# An antibody Fv against a Staphylococcus aureus enzyme

The starting design is an antibody Fv, with a heavy chain (HC) and a light chain (LC), set against an aminotransferase class I/II-fold pyridoxal phosphate-dependent enzyme from Staphylococcus aureus. All structures and binding effects here come from computation, not experiment. Residues are numbered sequentially along each chain.

Target sequence: MPPIHGKNIATRILNDESLLRTWREELDDMKKSLNEKRELLFSKMNDYEIPKDIIGFYNQKGMFVVLNITREQIKKLRTKYSIYILDNGRVSISTITGNNIDYICNGIKNVLKNR

Starting design: VH: DVQLQESGPSLVKPSQTLSLTCSVTGDSVTSYRYSWIRKFPGNRLEYMGYVSSKGETYYNPSLKSRISITRDTSKNQYYLDLNSVTTEDTATYYCANLVKNYWGQGTLVTVSA VL: DIVLTQSPATLSVTPGNSVSLSCRASQSVRLLLHWYQQKSHESPRLLIKYASTRLSGIPSRFRGRGRGTRFRLSINSVETEDFGMYFCQQVRQQPRTFGGGTKLEIK

Computed backbone of the complex, before any changes:
């Protein structure tokens, strides 16, 4: 924080504390949402009996999960199922919802079958 | 069009084994895990266990020493065996696929001397 | 085991009125809670998955809310076809336990 004179110091500290509290609350809300969506994804993948080794890498604090699937499987997800996963297998956690999770997992299970 | 149908005896004597069959049509019993659930008089539901797509089983610990779930992939059926039953095992038994939300109609099994 | 406690045990309502059913978990199940309806002589029917997501074909008068340990199922403007048993189920861990149920009956 830059130094400020008397009256302005009290005003800036008060504003900074309010802004900091708001910022922390927003970050906590985002972390909670990502954790819930990640748990939803993993729970549903387990329901579909998708092999655990298909879940490659994830960070507890990260915004995505990396799937161990081939580029051909990623292409099939995009072209046949309209499921858009990055070419490196990354799935954005923020896009997961209760409405789309079954469709996503069903698509993953289907492309894992040798067709 | 997927159908699940329970079959087996409606009356079993105490200390005997309760044996039920679930016949699955329209889907393979190896596609997803398939479960057994029962509803007691008084409307309490109990999750009993499942057989997985690979044939692995899970049993509710409350039933672990008494329950066996098996399958026959050539007949597309899976089975419940519950040993050493008592009158407290009187219930309506359902086979179900909870992943795809398929349920059988249920079969009432009464355990009575 | 995760214990689910539903209340009230019985709820009498005149068609057209709205109701709210409660489900409380003994420990957090996050959003991993489902709601079922079961009418006499029928199998359970899944209404709401993951606390708030209605299944296709379920009327919009059914709404699920909650997270963690406290969940509610609301039915706005109850219709005669809605009477029956309602169960919550947690799907966070095995065994995937059910609540004791709430009977919705005509007043």

The LC lies along a target helix running from E36 to Y48. LC L31 rests against target E36, LC L32 against target L40 and S43, and LC Y50 against target L40, K44 and I101. LC T53 covers the target loop at G98 and N99.

Salt bridges link LC R67, R92, R96 and K49 to target E36, E39, D47 and D102, respectively. HC R33 and S53 hold target E49, while HC Y32 lies against target Y48 and K109.

## The light chain over the helix and neighbouring loop

Per the model, LC L32→K/R96→S greatly lowers affinity. No reliable pose emerges, so only the original contacts can guide interpretation. Lysine would bring a charge beside hydrophobic target L40, and serine cannot keep the salt bridge to target D47. Either could be responsible.

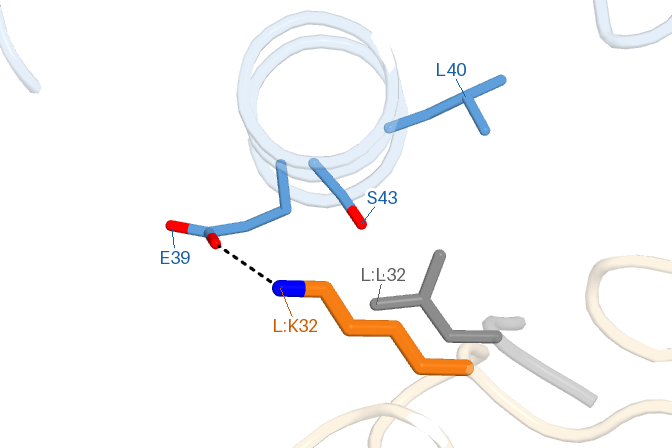
LC L32→K beside target E39, L40 and S43, with the old side chain gray, the new one orange and target residues blue. Here and below, any dashes link polar atoms that lie close in one sampled model; the text follows the consensus of the predictions, so the two can differ.

Introducing LC L32→V/T53→V sharply decreases predicted affinity, again without a credible pose. Valine is shorter than leucine and may not reach target L40 and S43. At LC 53, it keeps threonine's shape but removes a hydroxyl next to target G98 and N99.

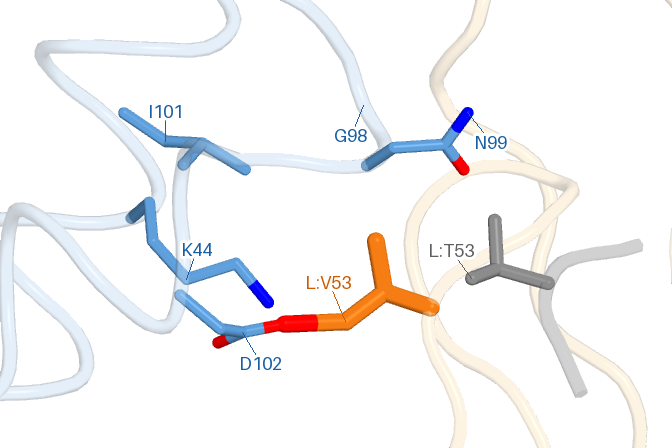
LC T53→V with target K44, G98, N99, I101 and D102.

With LC T53→I/R96→S, modelled binding gets much worse, and the Fv cannot be placed with confidence. The variant puts a larger, nonpolar group by the target loop and removes the positive partner of target D47. Each position has now changed in two poor variants, but neither has changed alone.

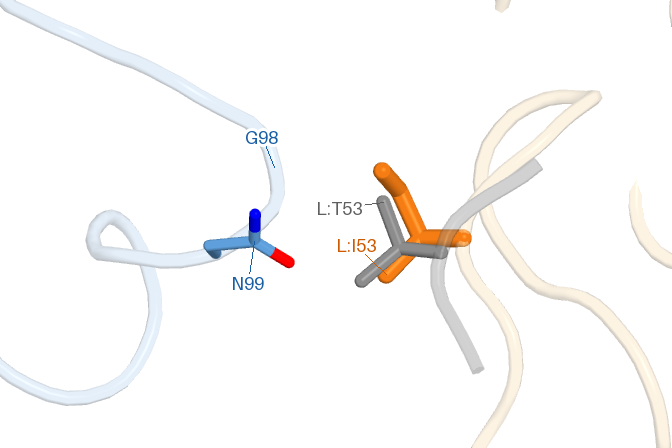
LC T53→I next to target G98 and N99.

## The target's acidic side chains

For the HC S53→T/LC R92→K variant, predicted binding improves, making it the current lead. Threonine keeps both of serine's hydrogen bonds to target E49 and adds packing, plausibly through its extra methyl group. LC K92 makes no stable contact where arginine bridged to target E39. Meanwhile, HC R33 gains a salt bridge to target D47 and loses its backbone hydrogen bond to E49. The gain belongs to the pair of substitutions.

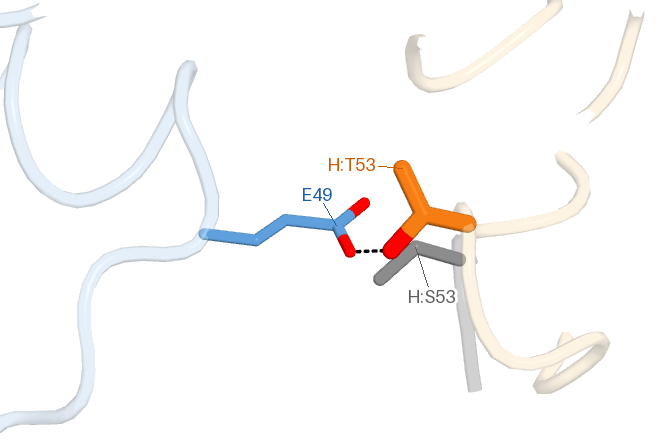
HC S53→T at target E49.

According to the model, LC R30→G/R96→K boosts affinity greatly, and both substitutions are carried forward. Lysine preserves the salt bridge to target D47, while glycine gives up most of arginine's contact with target E39. LC L32 now packs against E39, LC Y50 reaches target G98, and HC Y32 picks up packing with target K109. Trimming two long side chains may let the Fv settle closer.

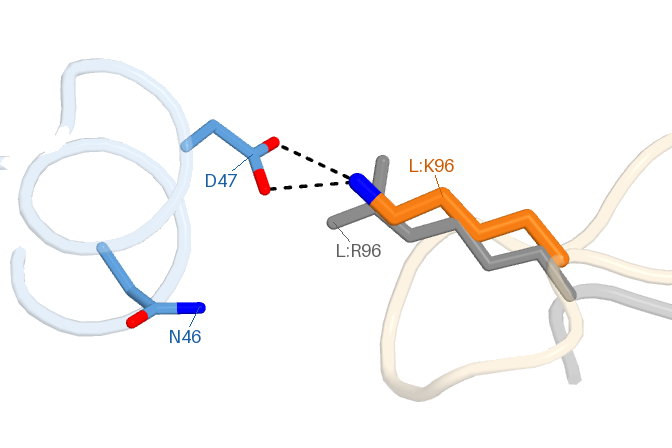
LC R96→K near target N46 and D47.

Introducing HC V29→I/HC Y34→Q/LC V91→I increases predicted affinity, giving a new current lead. Neither HC position holds a steady target contact before or after. LC V91 grazes target S43, and isoleucine also brushes K44. These faint contacts do not explain the gain, which may come from changes within the Fv.

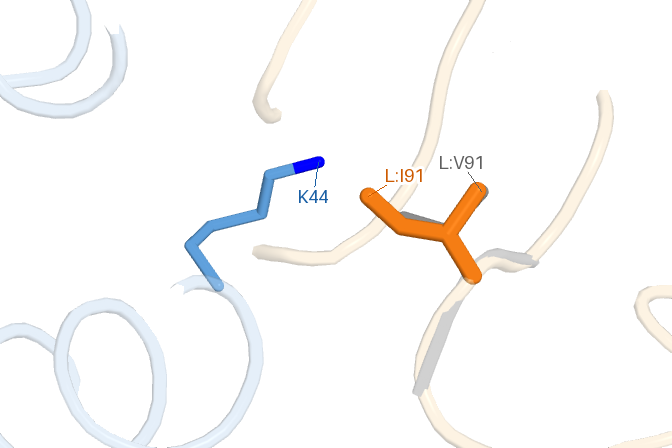
LC V91→I near target K44.

When it comes to LC L32→F/K92→F/K96→Y, computed binding gets much worse, with no dependable pose. In the current lead, LC K92 and K96 form salt bridges to target E39 and D47, and neutral aromatic rings can replace neither. Phenylalanine at LC 32 may also crowd the helix surface that leucine covers.

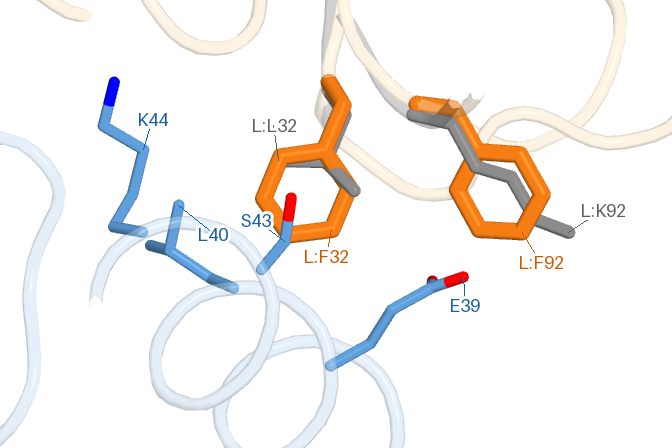
LC L32→F/K92→F, laid onto the earlier design's pose, with target E39, L40, S43 and K44.

## Aromatic contacts and the edges of the site

For the HC S31→T/LC Y50→H variant, predicted binding stays about the same, and the current lead is retained. The hydrogen bond from HC 31 to target K109 survives, as suits a bond made through the backbone. Histidine keeps tyrosine's contacts with target L40, K44 and G98 but loses I101 and D102. New hydrogen bonds, from LC H50 to the backbone of target G98 and from LC T53 to target N99, may compensate.

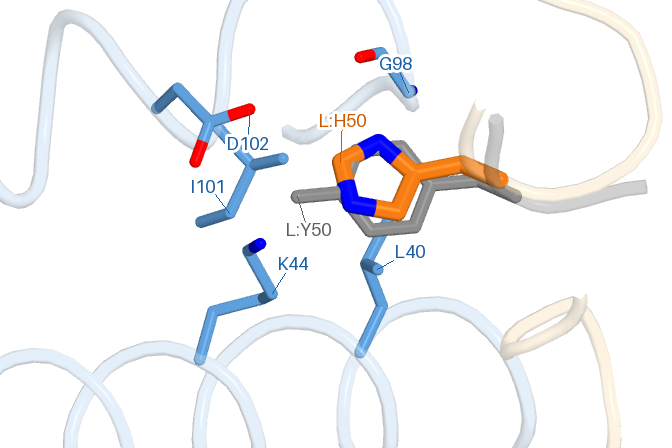
LC Y50→H among target L40, K44, G98, I101 and D102.

Per the model, HC Y32→T/LC G30→D lowers affinity by a large margin. In the current lead, the tyrosine packs against target Y48 and K109 and hydrogen-bonds to N106, whereas threonine only skims E49 and K109. Aspartate places a negative charge against target E39, which loses both its salt bridge to LC K92 and its packing with LC L32. LC R67 also comes near the like-charged target K32. Lost packing and repulsion probably both contribute.

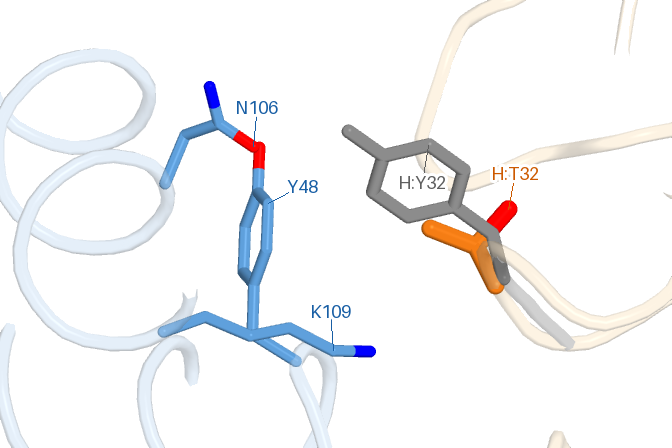
HC Y32→T with target Y48, N106 and K109.

Introducing HC Y32→F/HC S52→F/LC L31→M decreases predicted affinity. HC F32 keeps the ring contacts but lacks the hydroxyl that bonds to target N106. HC F52 presses on target E49, which serine only grazed, and HC R33 shifts its packing from E49 to D47. LC M31 extends beyond target E36 to L40. The added nonpolar contact apparently fails to make up for the disturbed polar ones.

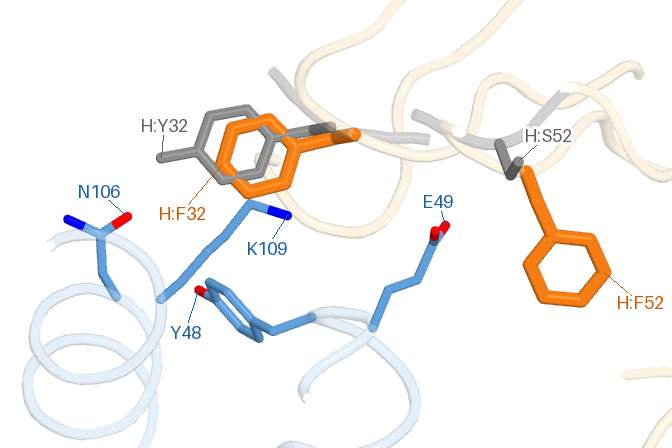
HC Y32→F/S52→F with target Y48, E49, N106 and K109.

## Around target E49 and E39

With HC T53→Y/LC G30→D, modelled binding gets far worse. Tyrosine still lies against target E49 but makes neither of threonine's hydrogen bonds. Aspartate again sits against target E39, and the same contacts from LC L32 and K92 disappear. This repetition suggests that the charge clash is harmful, although LC D30 is never tested alone.

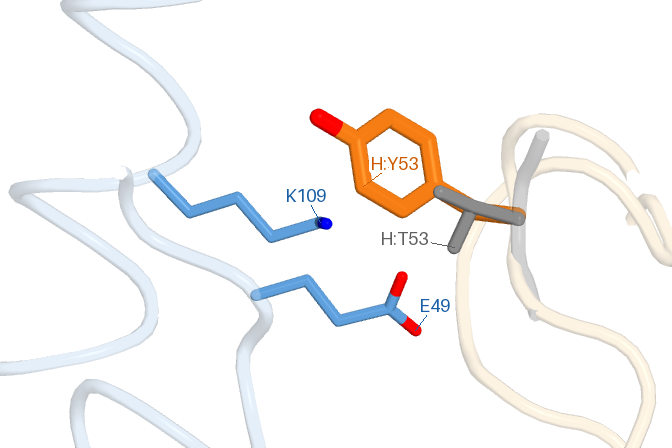
HC T53→Y near target E49 and K109.

For the HC R33→Q/LC T53→Q variant, predicted binding deteriorates. Arginine bridges to both target D47 and E49 and hydrogen-bonds to the backbone of N46. Neutral glutamine at HC 33 engages only E49, through packing and a hydrogen bond. LC Q53 trades packing on target N99 for a hydrogen bond, so the missing HC charge seems the likelier cause.

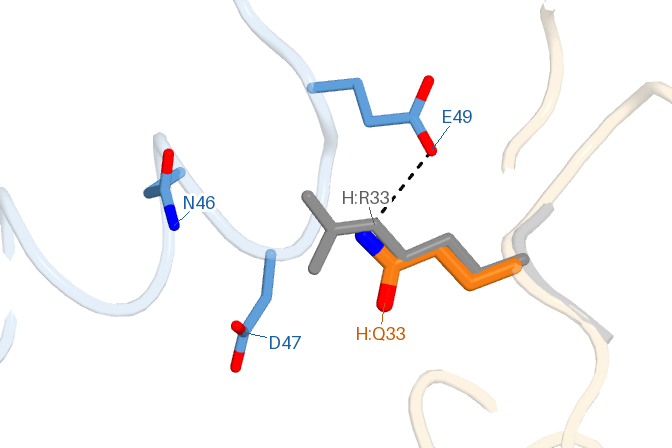
HC R33→Q with target N46, D47 and E49.

The model indicates that HC T53→S/LC L32→H lowers affinity severely. Serine retains the hydrogen bonds to target E49 but loses the packing. Histidine contacts target E39 and L40 but not S43, and LC Y50 lets go of target D102. A rigid, polar ring may fit the helix poorly enough to disturb its neighbours.

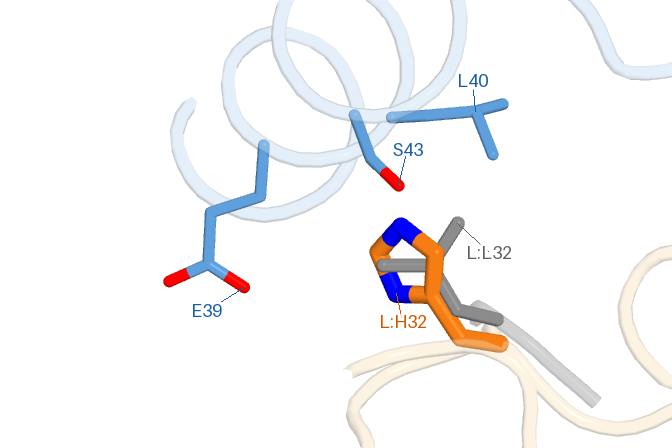
LC L32→H beside target E39, L40 and S43.

## The first hypervariable loop of each chain

Introducing HC Y32→F/HC R33→K/LC L32→H greatly decreases predicted affinity. HC F32 keeps only target Y48, and LC H32 only target L40. HC K33 packs against target E49 without any of arginine's salt bridges or its hydrogen bond, so charge alone seems insufficient here. The links from LC Y50 to target D102 and from LC K96 to target D47 also vanish.

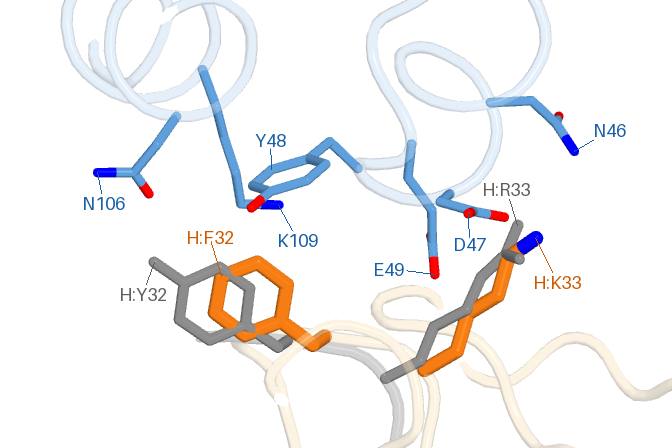
HC R33→K/Y32→F with target N46, D47, Y48, E49, N106 and K109.

When it comes to HC Y32→L/LC L32→I, computed binding gets worse. HC L32 still packs against target Y48 and K109 but cannot hydrogen-bond to N106, and HC S31 loses its bond to K109. LC I32 keeps target E39 and L40 but misses S43. Hydrophobic character evidently does not substitute for shape and a well-placed hydroxyl.

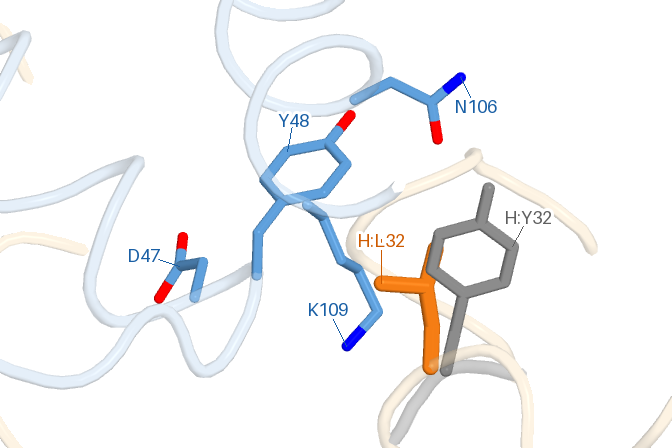
HC Y32→L with target D47, Y48, N106 and K109.

## What the target favors

The best design carries HC V29→I/Y34→Q/S53→T and LC R30→G/V91→I/R92→K/R96→K. It has a confidently modelled interface and is predicted to bind far better than the starting design.

Final design: VH: DVQLQESGPSLVKPSQTLSLTCSVTGDSITSYRQSWIRKFPGNRLEYMGYVSTKGETYYNPSLKSRISITRDTSKNQYYLDLNSVTTEDTATYYCANLVKNYWGQGTLVTVSA VL: DIVLTQSPATLSVTPGNSVSLSCRASQSVGLLLHWYQQKSHESPRLLIKYASTRLSGIPSRFRGRGRGTRFRLSINSVETEDFGMYFCQQIKQQPKTFGGGTKLEIK

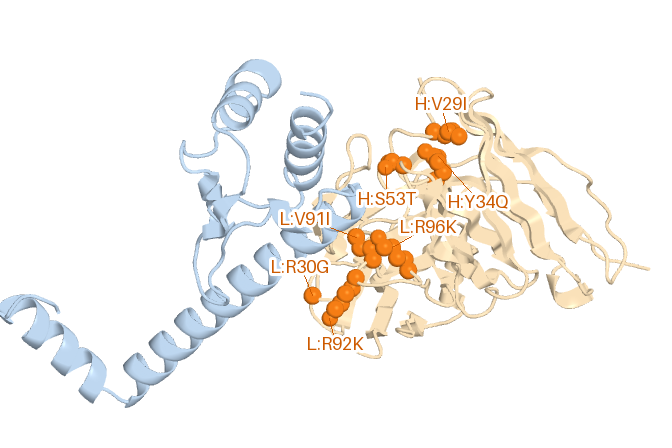
The final complex, with the target pale blue, the binder pale orange and side chains that differ from the start as orange spheres.

The predictions favor positive partners for the target's acidic residues: arginine at HC 33 for D47 and E49, and lysines at LC 92 and 96 for E39 and D47. LC R67 and K49 supply further salt bridges, though neither is varied.

They also favor leucine at LC 32 over target L40 and S43, tyrosine at HC 32 for both packing and the bond to target N106, and a small hydroxyl-bearing residue at HC 53, preferably threonine. LC 50 appears to accept tyrosine or histidine, and glycine suits LC 30.

The changes to avoid are a negative charge beside target E39, loss of the salt bridges to target D47, a bulky ring at HC 53, nonpolar residues at LC 53, and replacement of either LC L32 or HC Y32. Because every variant combines substitutions, each of these preferences remains an inference.